# Designing a minibinder against an EVE domain protein

The target was an EVE domain-containing protein, and the sequence used may represent just one domain of it.

Target sequence: MKYWLMKSEPDVFSLDQLKKDKTTWWTGVRNYQARNFMMKDMQVGDEVLFYHSNATPPGVAGIARISKVAEPDKEQFDKKSEYFDPKATKEKPIWFCVQVEYVAHFKNYISLPELRDNAKLADMLVLQKGSRLSIQPVEKKHFDILTKLGGA

The starting design was a minibinder of 91 residues: MKIRIYFENKKYKPYSEEKIELTEEQVKELEKELSKELGKPVKAVFENGKLPVEIESDDPDINYDVKDALYKIADEIDVPIYVYPVDIEEV

The site on the target had two neighbouring parts. One was a largely helical stretch that displayed N31, Y32, Q33, R35, N36 and K40, with R132 in a nearby loop. The other included strand residues K2, W4 and P137, together with L125 and E139. The binder's second helix lay against the first part, while its loop from Y12 to Y15 and its fourth strand reached the second.

All structures and outcomes here were computed, and no affinity was measured. Each step made one or more replacements in the best design so far and was compared with it.

## 1. Y71→I

Binder Y71, in the second helix, rested against target Y32 and Q33 and hydrogen-bonded to Q33. Y71→I was predicted to make the binder neither tighter nor looser, and was not kept.

Isoleucine touched both residues but could not form the hydrogen bond. Binder D75 gained a hydrogen bond to target N36, while binder K13 and P14 lost some packing. These gains and losses may have balanced.

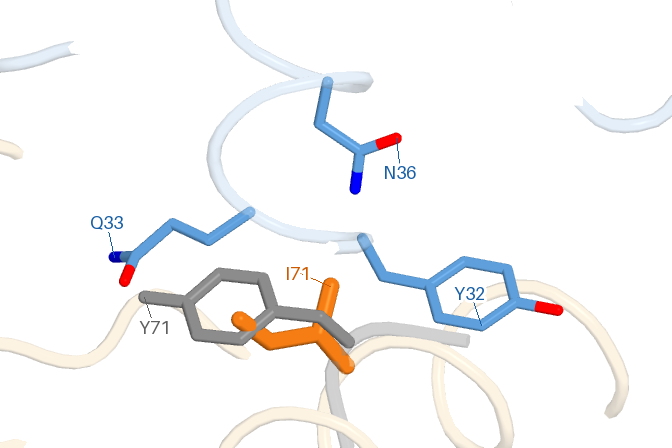
Y71→I beside target Y32, Q33 and N36, with the old side chain in gray, the new one in orange and target residues in blue. In every panel, a dashed line is a polar contact in that particular model; a bond that most other predictions lack is treated as absent in the text.

## 2. Y71→M

The same tyrosine, against target Y32 and Q33, was changed to methionine. Predicted binding under Y71→M was severely impaired, so tyrosine stayed.

No reliable pose emerged. Since isoleucine had been tolerated, losing the ring and hydroxyl could not be the whole explanation. Flexible methionine may have offered a less well-defined packing surface.

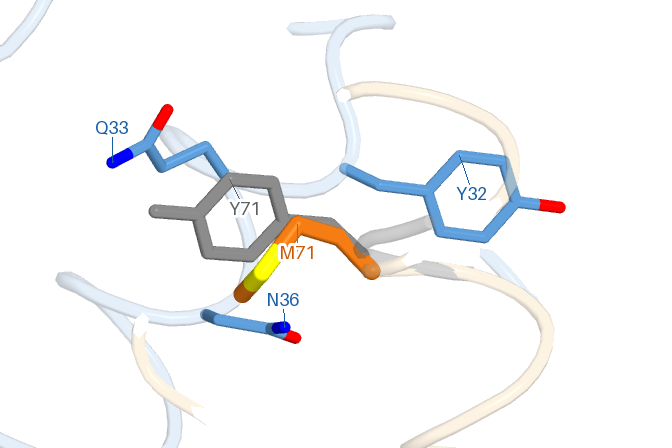
Y71→M with target Y32, Q33 and N36.

## 3. Y15→D/Y71→E

Binder Y15, in the loop, lay against target K2, W4 and P137, while Y71 met target Y32 and Q33. With Y15→D/Y71→E, the binder was modelled to bind far more weakly, and the pair was discarded.

The binder could not be placed with confidence. Trading rings for carboxylates probably removed packing surface and put charges where shedding water was costly, but neither replacement could be blamed individually.

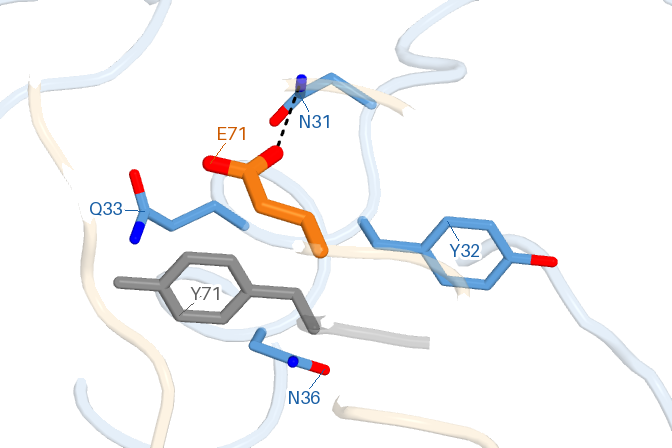
Y71→E with target N31, Y32, Q33 and N36.

## 4. D75→E

Binder D75, in the second helix, formed salt bridges with target R35 and K40. D75→E was expected to weaken binding and was not retained.

The variant had no dependable pose. Glutamate preserves the charge but adds a methylene group, so the salt bridges may have depended on aspartate's shorter reach.

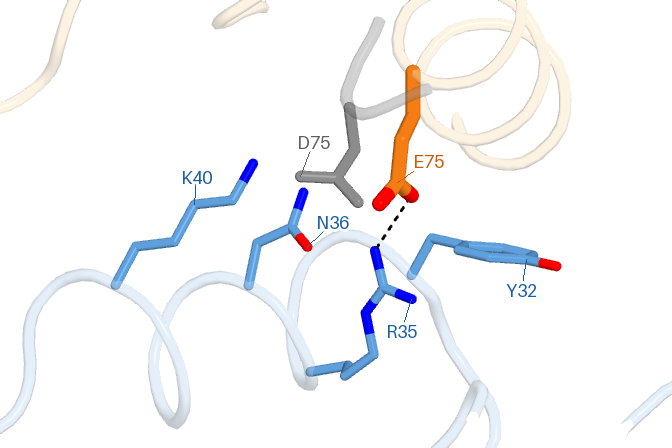
D75→E with target Y32, R35, N36 and K40.

## 5. D68→Y

Binder D68, also in the second helix, hydrogen-bonded to target N31 and the backbone of target Y32, and lay against Y32. Grafting D68→Y onto the best design so far loosened its predicted grip, and aspartate remained.

Its placement was uncertain. A bulky ring probably could not fit where a short polar group had approached the target's backbone.

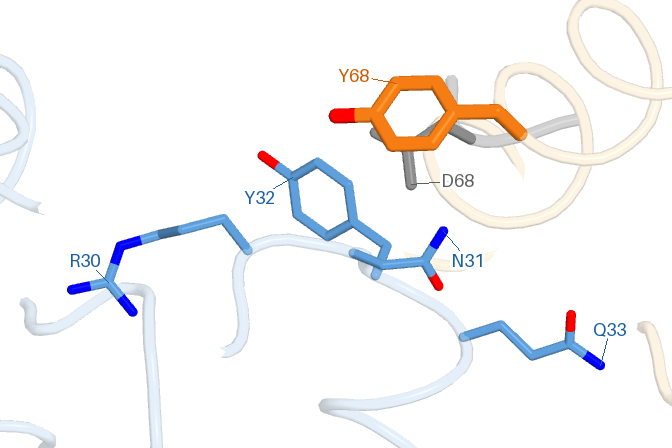
D68→Y with target R30, N31, Y32 and Q33.

## 6. K13→L/D68→L/Y71→F/D75→L

Binder K13, in the loop, formed a salt bridge with target D123 and touched target E139. In the binder's helix, D68, Y71 and D75 made polar contacts with target N31, Y32, Q33, R35 and K40. When K13→L/D68→L/Y71→F/D75→L was introduced, the computed complex was much weaker, and the set was dropped.

No convincing arrangement was found. Every replacement removed a polar group, which likely left target partners unsatisfied, although the individual effects could not be separated.

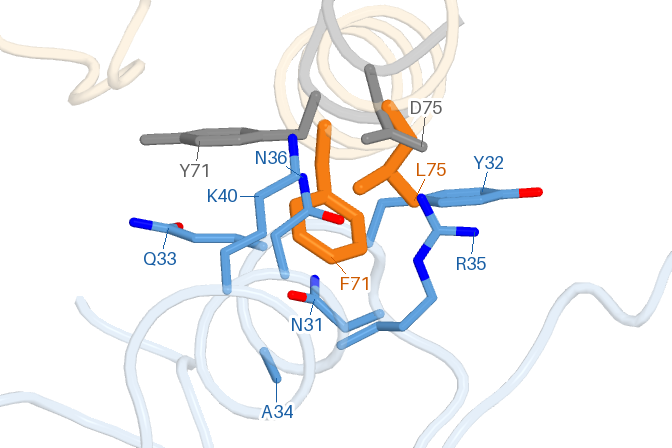
Y71→F/D75→L, with the variant laid onto the earlier design's pose, beside target N31 through N36 and K40.

## 7. Y15→W/Y84→F

Binder Y15 contacted target K2, W4 and P137, and binder Y84, in the fourth strand, touched target L125. Y15→W/Y84→F was predicted to give a tighter binder, which became the best design so far.

W15 kept the tyrosine's partners and also reached target D41. F84 met target Q33 and L133 as well as L125, while binder K13 lost its contacts with target D123 and E139. A broader ring at 15 and a less polar one at 84 plausibly improved packing, but the credit belonged to the pair.

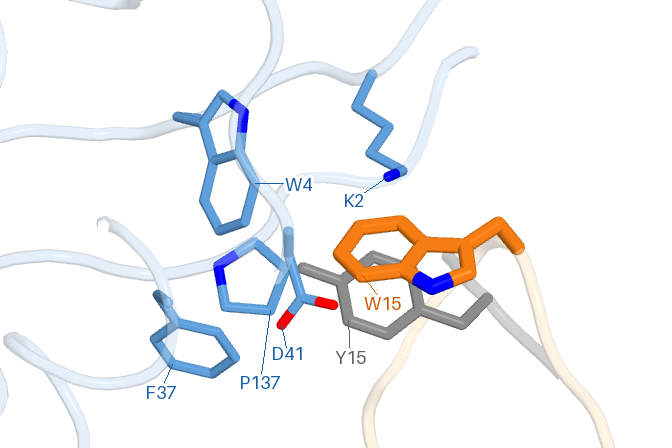
Y15→W with target K2, W4, F37, D41 and P137.

## 8. D68→P

Binder D68 still hydrogen-bonded to target N31 and the Y32 backbone. Modelled binding under D68→P was impaired, and proline was not adopted.

P68 made no lasting contact, and the binder shifted. New contacts formed, including binder D75 with target N31, but binder D61 and Y64 lost their bonds to target R132 and G130, respectively. Proline lacks a polar side chain and disrupts helical hydrogen bonding, and either could have contributed.

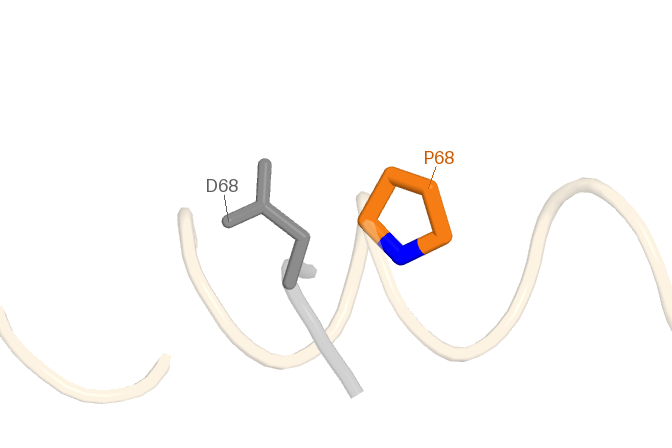
D68→P, with the old binder laid onto the new pose and no target residue near enough to draw.

## 9. D68→N

The same aspartate, beside target N31 and Y32, was exchanged for its amide. With D68→N, the binder was predicted to bind more strongly, and the replacement was carried forward.

N68 kept the same hydrogen bonds and packing, so the contacts alone did not explain the gain. Asparagine is similar in size but neutral, and can both donate and accept hydrogen bonds. It may therefore have been easier to bury against the target's backbone.

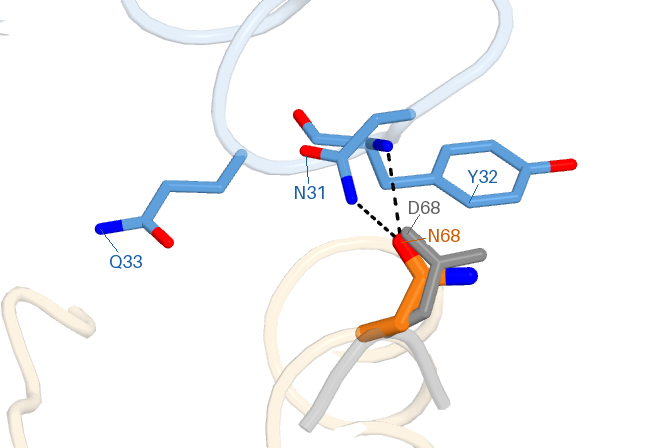
D68→N with target N31, Y32 and Q33.

## 10. Y71→I

Binder Y71 now had a backbone hydrogen bond to target N36, besides its contacts with target Y32 and Q33. In this design, Y71→I was expected to weaken binding greatly, and tyrosine was retained.

I71 still touched Y32 and Q33 but made neither hydrogen bond, although the backbone of binder V83 gained one to Q33. The contrast with step 1 suggested that the intervening replacements had made the interface more dependent on tyrosine. Tolerance in one background did not transfer to another.

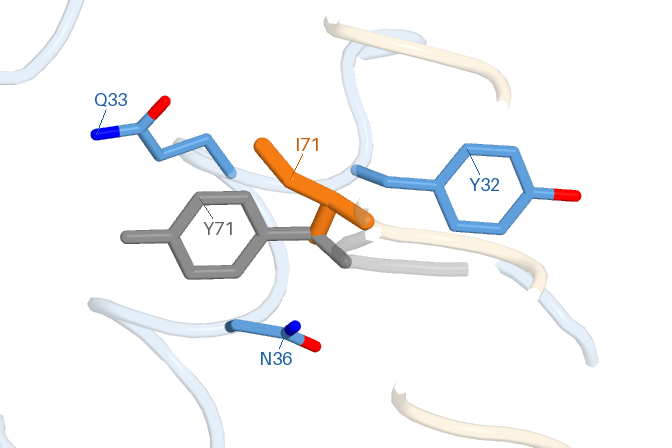
Y71→I with target Y32, Q33 and N36.

## 11. P80→E

Binder P80 sat in a loop and had no persistent contact with the target. Grafting P80→E onto the best design so far improved its computed grip, and glutamate was kept.

E80 made no stable contact either, but nearby binder Y82 came to rest against target P137. The effect was probably indirect: removing proline's backbone constraint may have let the loop settle differently.

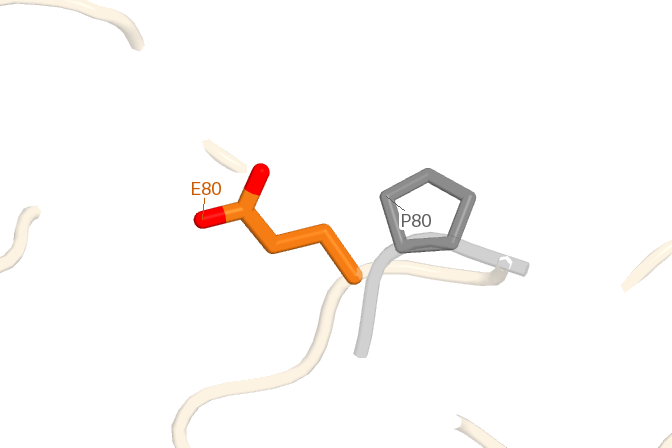
P80→E, with no target residue close enough to be shown.

## 12. K13→Q/D61→E/K72→M/F84→D

By now, binder loop residues K13 and D61 formed salt bridges with target D41 and R132, respectively. Binder K72, in the helix, touched target Y32, and binder F84 touched target L125. When K13→Q/D61→E/K72→M/F84→D was introduced, the predicted complex was far weaker, and none of these was kept.

No trustworthy pose resulted. Placing a carboxylate beside a leucine and removing the charge that paired with target D41 were both plausible causes, but neither was tested alone.

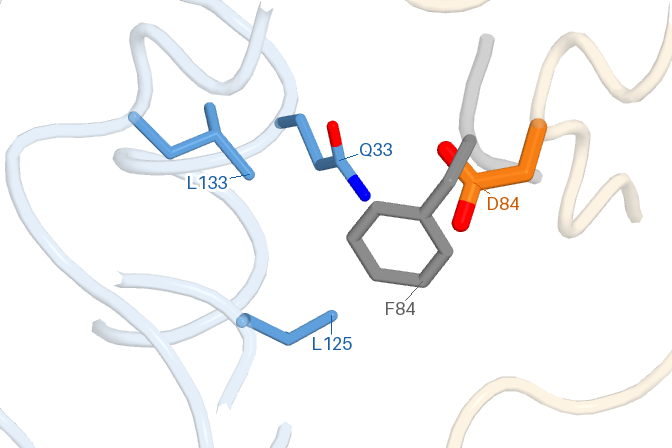
F84→D with target Q33, L125 and L133.

## 13. P52→I/E56→D/Y64→R/P85→I

Binder P52 and E56, in the third strand, and P85, in the fourth, had no regular target contacts. Binder Y64, in the second helix, lay against target R132 and hydrogen-bonded to it. P52→I/E56→D/Y64→R/P85→I was predicted to make the binder tighter, and the whole set was carried forward.

The new strand residues also stayed clear of the target. R64 put a positive charge near target R132, and binder D61 lost its salt bridge there, while binder D75 gained packing against target K40. These contacts did not readily explain the improvement. Isoleucine suits strands better than proline and may have steadied the fold, but no single replacement could be credited.

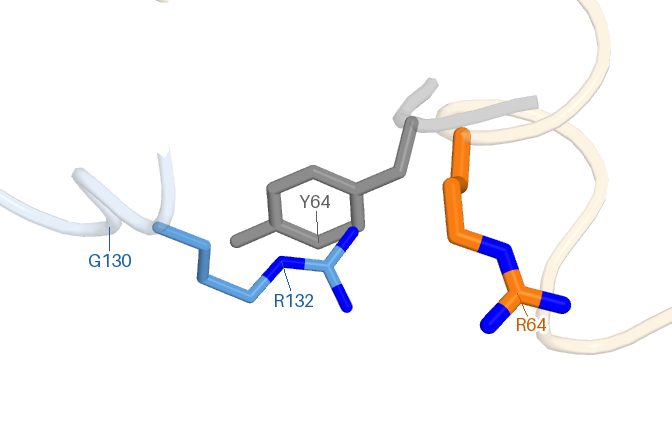
Y64→R with target G130 and R132.

## 14. N68→D

Binder N68 lay against target Y32 and hydrogen-bonded to its backbone. Predicted binding under N68→D, which restored the starting residue, was heavily impaired, so asparagine stayed.

D68 only grazed target N31 and Y32, and the binder moved. Binder Y82 and F84 lost target P137 and L125, respectively, while binder Y12 picked up P137. Together with step 9, this suggested that a neutral amide suited the position better than a carboxylate.

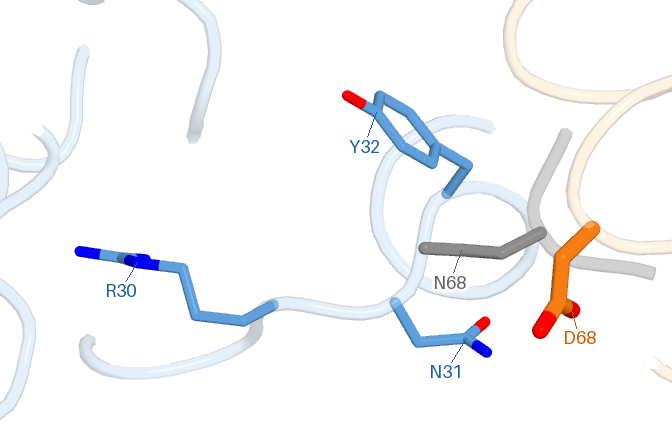
N68→D with target R30, N31 and Y32.

## 15. K67→R

Binder K67, in the second helix, hydrogen-bonded to target Q33. With K67→R, the binder was computed to bind much more weakly, and lysine was retained.

R67 made only marginal contact with target Q33 and G130, and the pose changed. Binder Y82 moved from target P137 to target D41, and binder K13 lost its salt bridge with D41. The charge was unchanged, so arginine's larger, planar end group probably fitted poorly.

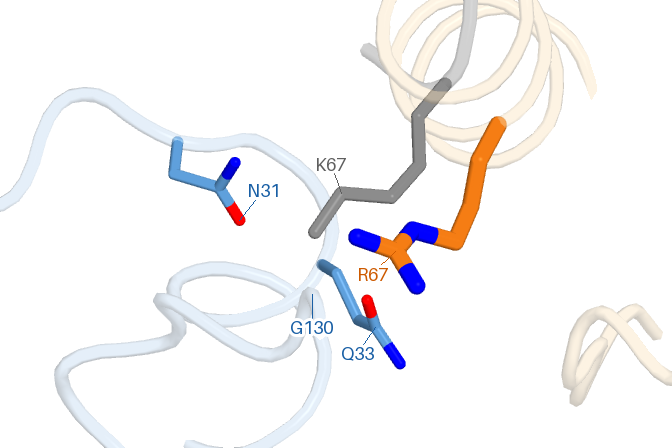
K67→R with target N31, Q33 and G130.

## The final design

The best design overall came from step 13 and carried Y15→W/P52→I/E56→D/Y64→R/D68→N/P80→E/Y84→F/P85→I. It was predicted to bind far better than the starting design, and its interface was modelled with confidence.

Final sequence: MKIRIYFENKKYKPWSEEKIELTEEQVKELEKELSKELGKPVKAVFENGKLIVEIDSDDPDINRDVKNALYKIADEIDVEIYVFIVDIEEV

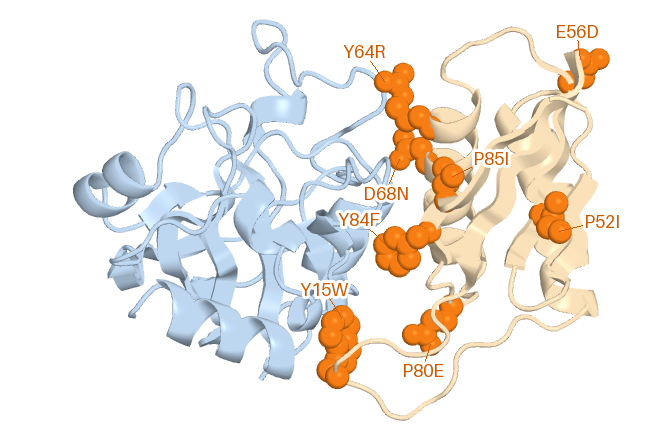
The whole final complex, with the target in pale blue, the binder in pale orange and side chains that differ from the start as orange spheres.

## What this target wants from a binder

The predictions favored a closely fitted, polar helix face against the target's Y32 to K40 stretch. On the binder, this meant lysine at 67 to reach target Q33, a small neutral amide at 68 for the Y32 backbone, tyrosine at 71 against Y32 and Q33, and a short acid at 75 for R35 and K40.

On the other part of the site, the favored designs used aromatic packing: binder W15 against target K2, W4, D41 and P137, binder Y82 against target F37 and P137, and binder F84 against target L125. Binder K13 added a salt bridge to target D41. The evidence for W15 and F84 was joint. Removing prolines outside the contact surface also accompanied predicted gains, though only P80→E was tested alone.

The predictions argued against bulk or proline at binder position 68, against giving up the tyrosine at 71, and against longer side chains at 67 or 75, even with the same charge. They also disfavored combinations that stripped the helix of its polar groups or put acids in place of the interface rings.